Client: The target is YwnA, a putative HTH-type transcriptional regulator from Bacillota, possibly just one domain of it: MRINTKFPMAIHILAVAALNEDETMPSTSELIAKSVGTNPVVVRRLSSQLKTAGLICASPGVAGLSLAKDAKEISLLDIYKAVREKDEVIFDVHQNPSEKCWVGHNIQDALETPLTEAQKALENSLDSYSLYDVAAEIRRRAGRE

The starting minibinder is: SREEIRRAIREVQRITKYLERVQYRILKEIGVGNPAARRAMARIEAMLYELDELEMELEEMLQ

Predicted starting complex, target first:
């Protein structure tokens, strides 16, 4: 599954963990999957990545997920990095262009700057929002402030 | 054999789905107000993560 699908689902998983104040409805992988609209295996695989990144934890005797730190301290960039493959970027440069073609010979170097700048802009934008911001917006829209 | 590994993967997936149903029934029919129900649901949740790990390990045998 590509980062463009994983990342929004990862935010959704964390938002459920952050917003669940009802002890009668634990944040289990089954209940989170119903909210996301996916299967529980996908939720558990993403949750394992988030746990490895130190963003969530499971407590003994607790059936659901809990945040491992304050939602205000979790940027959207932290979440993006937690679920991406190593060194994954949004736009990968194609490999093995023709060295015989003057366009193919030069395309990778010509793309480096614009694609690097696009990735940096993306990451800077994500770093400017926290999980708390997303959770607060959800509460506001749902009238649950 | 590879076919036996594929069969094992399908069986793990079936066990996973069954445990998910059991966990949901505990929640719906008993509720987390019961301490034994909370412990059972937490135990099932941990088992589900382990089954997913097993599935991934079996998938690696096919590579």
């Amino acid at each position: 599954m590509r980062i463009n699908t994983k990342f929004p689902m990862a935010i959704h998983i964390l938002a459920v963990a952050a917003l669940n104040e009802d002890e009668t409805m634990p944040s289990t992988s089954e209940l989170i999957a119903k909210s996301v609209g996916t299967n529980p295996v996908v939720v558990r695989r993403l949750s394992s990545q988030l746990k490895t990144a130190g963003l969530i934890c499971a407590s003994p005797g607790v059936a659901g997920l809990s945040l491992a730190k304050d939602a205000k301290e979790i940027s959207l960039l932290d979440i993006y990095k937690a679920v991406r493959e190593k060194d994954e970027v949004i736009f990968d440069v194609h490999q093995n262009p023709s060295e015989k073609c003057w366009v193919g010979h030069n395309i990778q170097d010509a793309l480096e700057t614009p694609l690097t700048e696009a990735q940096k802009a993306l990451e800077n934008s994500l770093d400017s929002y926290s999980l708390y911001d997303v959770a607060a917006e959800i509460r506001r829209r749902a009238g649950r402030e | 054999s590879r076919e036996e590994i594929r069969r094992a993967i399908r069986e793990v997936q079936r066990i996973t789905k069954y445990l998910e149903r059991v966990q949901y029934r505990i929640l719906k029919e008993i509720g987390v107000g019961n301490p034994a129900a909370r412990r059972a649901m937490a135990r099932i949740e941990a088992m589900l993560y382990e089954l997913d790990e097993l599935e991934m390990e079996l998938e690696e045998m096919l590579q």

Where do they meet?

Consultant: The binder lays two helices and their connecting loop across the target. Helix 1 meets target P26, T28, L31, K34, P40 and R44, and the loop rests on target T24 and P26. Helix 2 runs from the target's G61–A63 loop past S29 to R44, R45 and S47. All structures and binding outcomes here are computed, not measured.

Client: Take V32→P + E55→L. Binder V32, in the loop, rests on target T24 and P26, while E55, in helix 2, forms a salt bridge with target R45. Does this mutant show enhanced affinity over the start?

Consultant: Yes, predicted affinity is enhanced, making it the running best. P32 sits against target M25 and P26, and L55 only grazes R45. Proline may stiffen the loop, though either edit could be responsible.

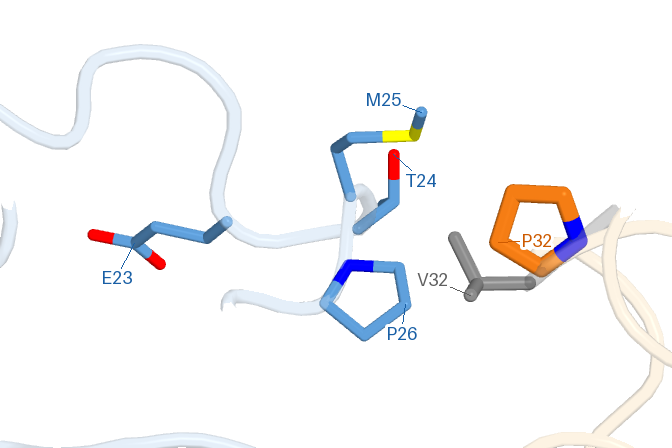
V32→P beside target T24, M25 and P26, with the old side chain gray, the new one orange and target residues blue. In every panel, a dashed line is a polar contact in that particular model; only those that persist from model to model count as bonds in the text.

Client: Binder D52, in helix 2, lies against target R44 and forms a salt bridge with it. Characterise the outcome of D52→T.

Consultant: Predicted binding improves, and the edit is carried forward. T52 hydrogen-bonds to target R44 and packs against both R44 and R45, while binder Y49 gains a hydrogen bond to target S47. Arginine has a long hydrocarbon stem, and fitting against it apparently matters more here than pairing charges.

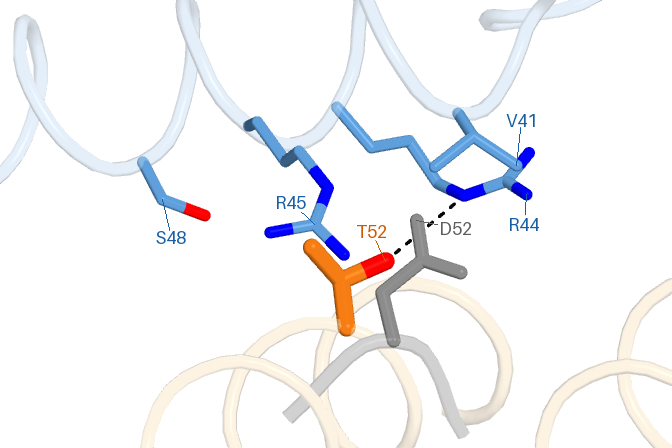
D52→T with target V41, R44, R45 and S48.

Client: Binder A42, in helix 2, touches target V62. How should A42→D rank against the running best?

Consultant: Below it, in the prediction. D42 merely brushes target G61 and V62, and binder P32 and M41 lose contact with target P26. A carboxylate is probably unwelcome against this uncharged loop.

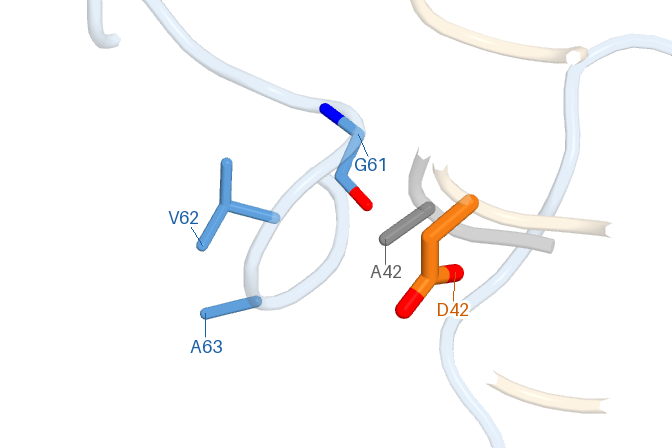
A42→D with target G61, V62 and A63.

Client: Binder T52 has that hydrogen bond to target R44, plus packing on R44 and R45. Would T52→I disrupt binding?

Consultant: No, predicted binding looks undisturbed, but with no gain, threonine stays. I52 keeps the packing without the hydrogen bond. Both side chains branch at the beta carbon, so shape may count for more than the hydroxyl.

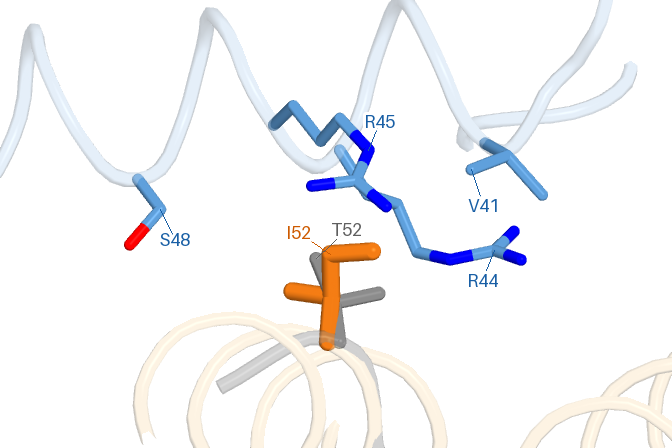
T52→I with target V41, R44, R45 and S48.

Client: In helix 2, binder E45 contacts target T28 and A63 and hydrogen-bonds to S29, side chain and backbone. Binder L48 leans on target R44. Tighter or looser after E45→Q + L48→A?

Consultant: Much looser, as modelled. Q45 keeps the bonds to target S29 and adds one to E30 but leaves A63, while A48 still touches R44. The contacts hardly explain so large a drop. Neutral glutamine may be a weaker acceptor, or alanine may cover too little of the arginine.

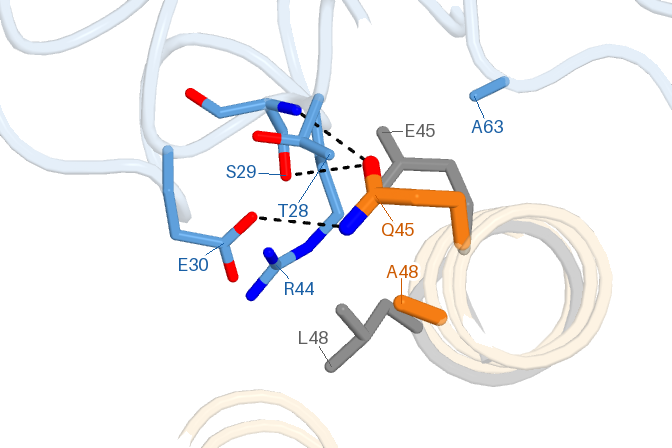
E45→Q + L48→A with target T28, S29, E30, R44 and A63.

Client: Binder E20, in helix 1, touches target P40 and pairs with R44. Binder Y49, in helix 2, lies against target R44, S47 and K51, hydrogen-bonding to S47. Does E20→N + Y49→W enhance affinity?

Consultant: No, predicted affinity is greatly diminished. N20 has only a hydrogen bond to target R44, and W49 touches S47 and L65 without tyrosine's hydrogen bond. Both edits loosen the hold on R44, a plausible cause, but their shares can't be separated.

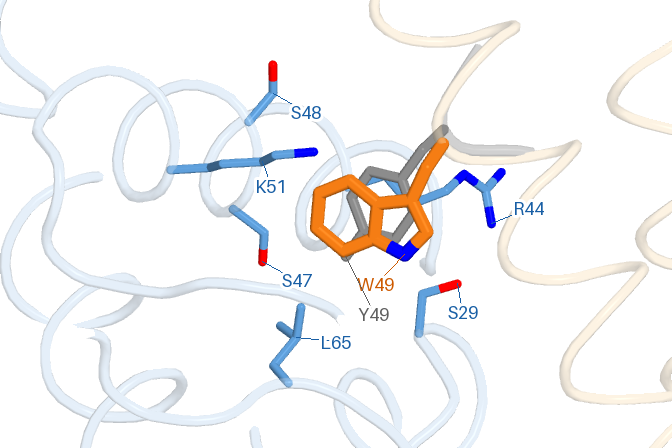
Y49→W with target R44, S47, K51 and L65.

Client: Binder A42 sits against target V62, and binder L48 against target R44. Characterise A42→E + L48→F.

Consultant: Predicted binding is severely impaired, and the mutant has no reliable placement on the target. Glutamate may repeat aspartate's trouble at binder position 42, and the phenyl ring may crowd target R44, but both are conjecture.

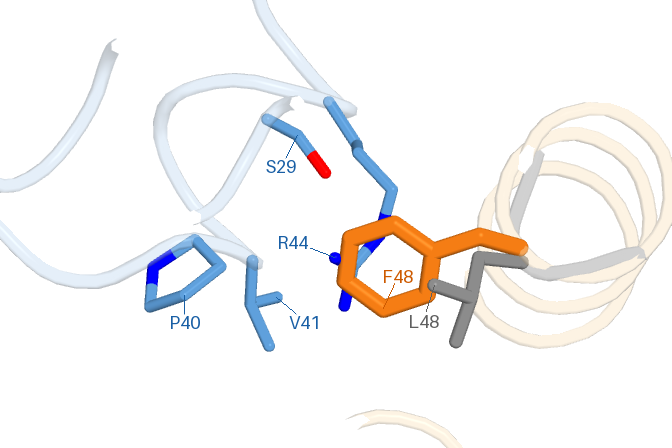
L48→F overlaid on the earlier design's pose, with target S29, P40, V41 and R44.

Client: At those same binder positions, facing target V62 and R44, where does A42→F + L48→S rank?

Consultant: Far below the running best, by prediction. F42 reaches target P26 and A63, and S48 still touches R44, but binder P32 loses target P26 and binder E45 loses target A63. The ring may displace its neighbours, or serine may be a poor substitute for leucine's nonpolar surface.

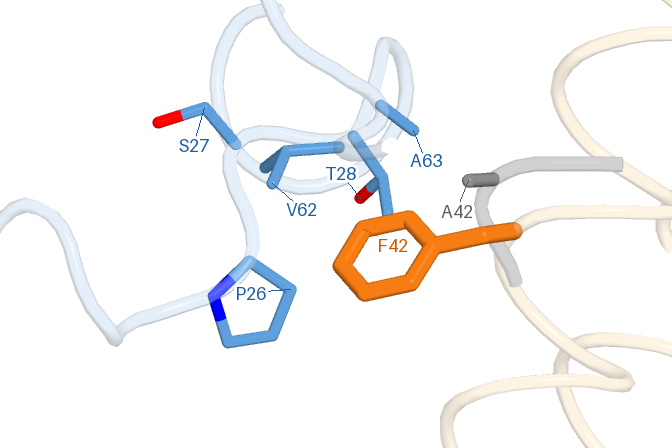
A42→F with target P26, T28, V62 and A63.

Client: Binder E11, in helix 1, and E57, in helix 2, have no lasting contact with the target. Would E11→A + E57→A disrupt binding?

Consultant: No, computed binding is about the same, and the running best stands. The alanines don't engage the target either, and they suit helices, which probably explains the tolerance.

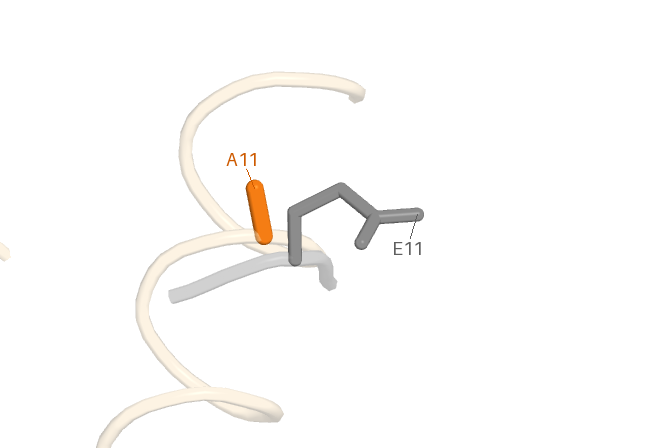
E11→A, with no target residue near enough to draw.

Client: Binder E45 hydrogen-bonds to target S29 between T28 and A63, and binder L48 rests on target R44. Tighter or looser with E45→R + L48→M?

Consultant: Far looser in the model, with no dependable pose. Arginine can't accept hydrogen bonds as glutamate does, and it brings positive charge toward target R44. That could be enough, although the methionine may contribute.

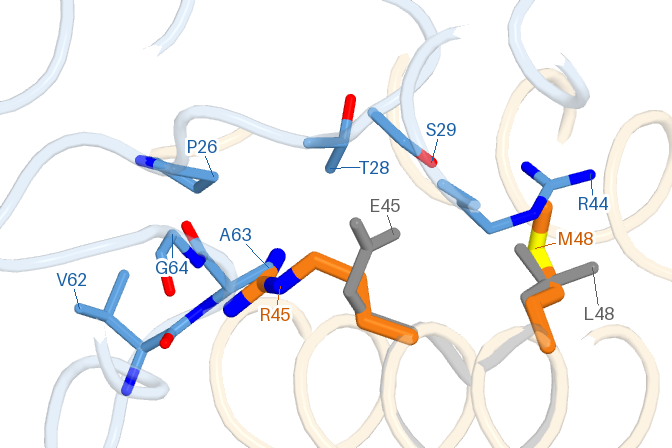
E45→R + L48→M superimposed on the earlier design's pose, with target T28, S29, R44 and A63.

Client: Binder Y49 contacts target R44, S47 and K51, and binder T52 contacts target R44 and R45. Does Y49→D + T52→D enhance affinity?

Consultant: No, expected affinity falls steeply, and no convincing complex emerges. Aspartate at binder position 52 already ranked below threonine, and here the tyrosine ring goes too. Acids facing this basic patch seemingly can't replace close packing.

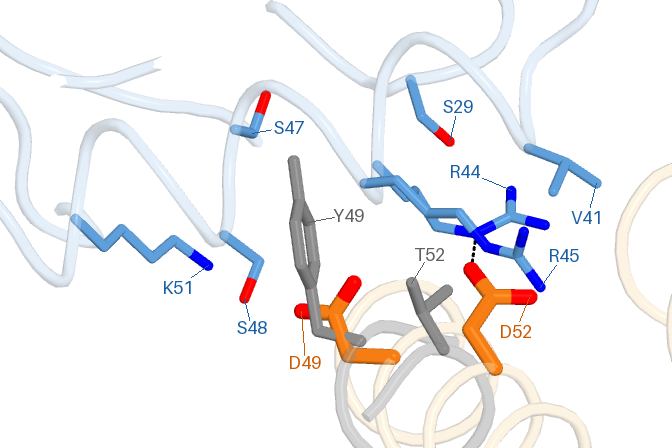
Y49→D + T52→D with target R44, R45, S47 and K51.

Client: By now binder M41, in helix 2, packs against target P26. Characterise M41→S.

Consultant: Predicted binding is impaired. S41 just skims target T28, while binder P32 loses target P26 and binder E20 loses target P40. Methionine's long nonpolar chain likely covers the proline and helps seat the binder, which serine is too short to do.

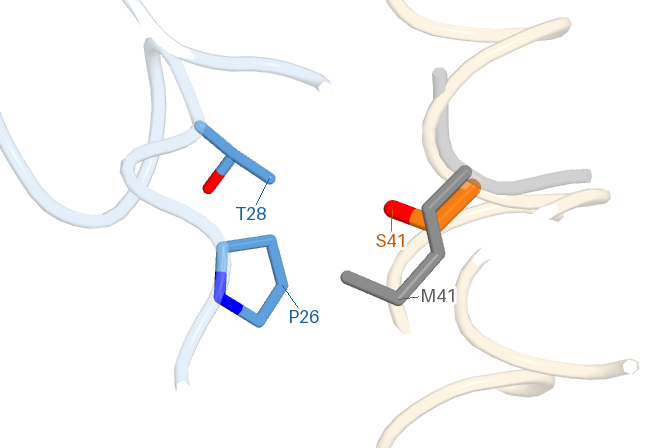
M41→S with target P26 and T28.

Client: In helix 1, binder Y24 now only grazes target K34, and binder L27 only grazes target L31. How does Y24→H + L27→F rank?

Consultant: Above the running best in the prediction, so it takes over. H24 lies against target E30 and hydrogen-bonds to it, and F27 packs against target L31. A donor facing an acid and a larger ring facing a leucine both make sense, though this mutant can't divide the credit.

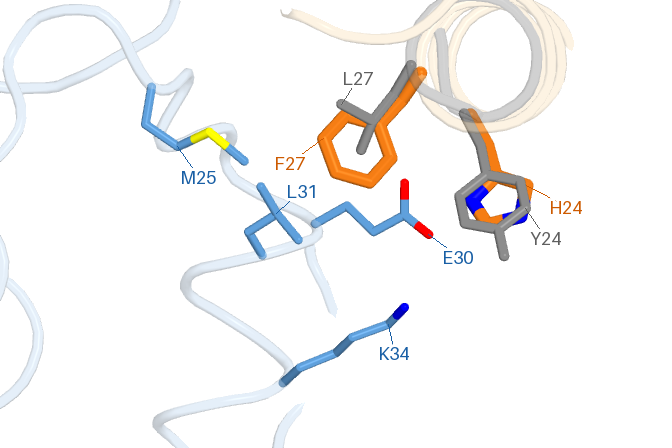
Y24→H + L27→F with target M25, E30, L31 and K34.

Client: Binder F27 now covers target L31, and binder R38, in helix 2, touches target P26. Would F27→I + R38→Y disrupt binding?

Consultant: Yes, modelled binding is weakened. Y38 contacts target P26, V62 and A63 and hydrogen-bonds to the A63 backbone, but I27 leaves L31 and scarcely reaches E30. Binder E45 also loses target A63, and binder E53 its hydrogen bond to target S48. These losses may outweigh tyrosine's gains, so added contacts are no guarantee.

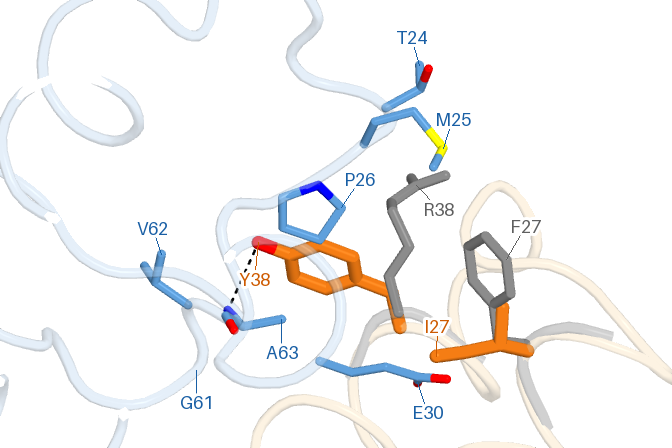
F27→I + R38→Y with target P26, E30, V62 and A63.

Client: Binder L48 leans on target R44, and binder E59, late in helix 2, forms a salt bridge with target R45. Tighter or looser after L48→I + E59→V?

Consultant: The prediction is much looser, with no trustworthy pose. Valine can't make the salt bridge, and both new residues are beta-branched, which may strain the helix. Either edit could dominate.

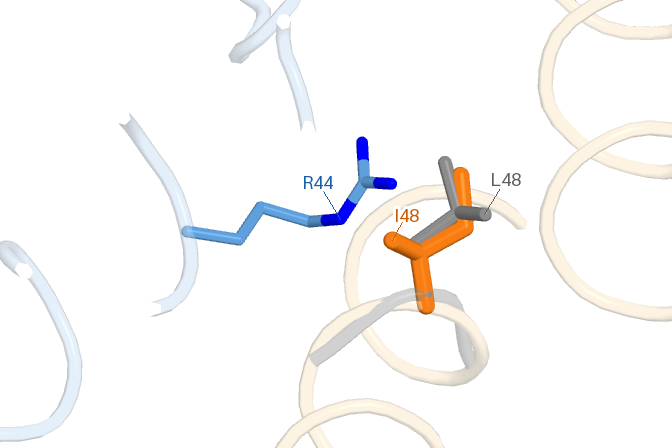
L48→I laid over the earlier design's pose, with target R44.

Client: Binder H24 touches and hydrogen-bonds to target E30. Does H24→F enhance affinity?

Consultant: No, computed affinity is diminished. F24 has no stable contact with the target. This single edit suggests that histidine contributes in its own right, probably because its ring can donate a hydrogen bond to the glutamate, as a phenyl ring cannot.

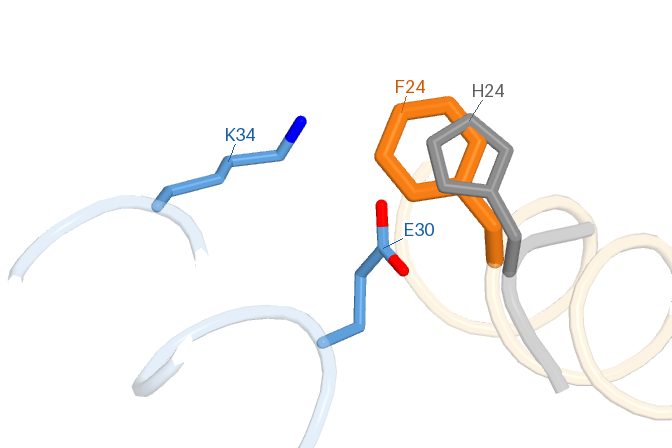
H24→F with target E30 and K34.

Client: Binder F27 packs against target L31, while binder Y49 lies on target R44 and S47 and hydrogen-bonds to S47. Characterise F27→L + Y49→A.

Consultant: Predicted binding is badly impaired. L27 no longer holds the target, and A49 barely reaches R44. Binder E53 trades its bond to target S48 for a salt bridge with K51. Losing a ring from each helix probably strips too much packing, though neither loss is isolated.

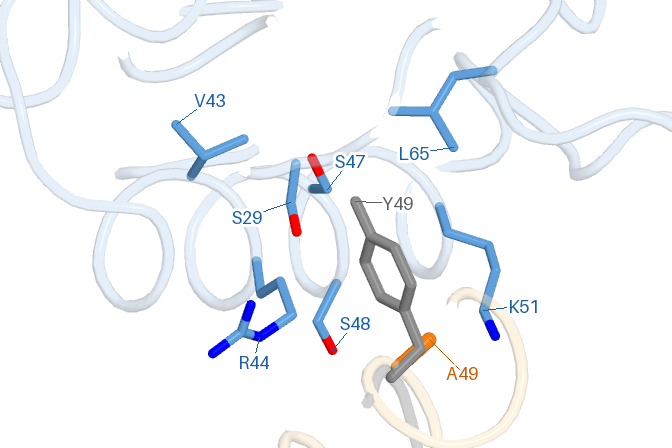
Y49→A with target R44, S47, S48 and K51.

Client: Binder E59 pairs with target R45. How should E59→F rank against the running best?

Consultant: Far below it, according to the model. F59 finds no steady partner, and binder P32 loses target M25, despite some new packing from binder F27 and A42. With only one edit made, the lost salt bridge is the likeliest cause, which also fits the mutant carrying valine there.

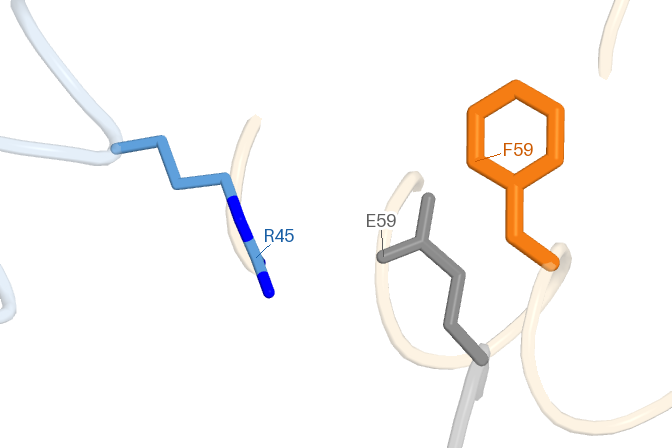
E59→F with target R45.

Client: Which design is best overall?

Consultant: The one carrying Y24→H + L27→F + V32→P + D52→T + E55→L. It is predicted to bind far better than the start, and its interface is modelled with confidence: SREEIRRAIREVQRITKYLERVQHRIFKEIGPGNPAARRAMARIEAMLYELTELLMELEEMLQ

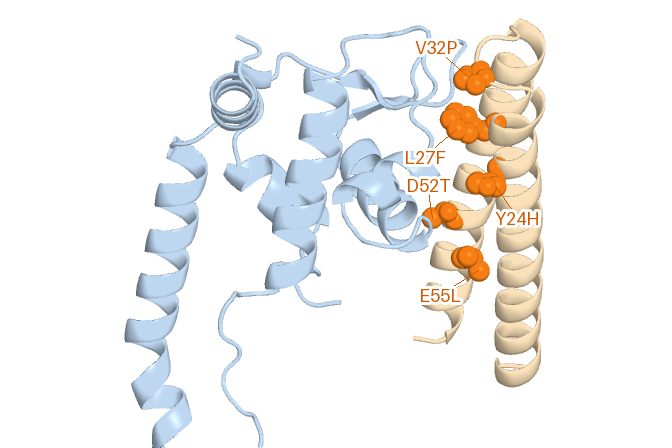
The final complex, with the target pale blue, the binder pale orange and side chains that differ from the start as orange spheres.

Client: So what does this target want from a binder?

Consultant: Around target R44 and R45, the predictions favor close packing flanked by acids. That means binder L48, Y49 and a threonine or isoleucine at 52 against the arginines, with E20 pairing with R44 and E59 with R45. They also favor binder E45 bonding to target S29. The evidence for binder E59 and position 52 comes from single edits, whereas E20, E45, L48 and Y49 were changed only in pairs, so their individual importance is less certain.

Toward target P26, the predictions favor nonpolar cover from binder M41 and perhaps P32, with a small alanine at 42 against target V62. On helix 1, they favor a hydrogen-bond donor such as H24 for target E30, and probably an aromatic at 27 for target L31.

They disfavor acids at binder positions 42 and 52, a short polar residue at 41, and phenylalanine at 24 or 59. Every mutant that replaced binder L48 or Y49 also fared far worse in the predictions, so those are best left alone.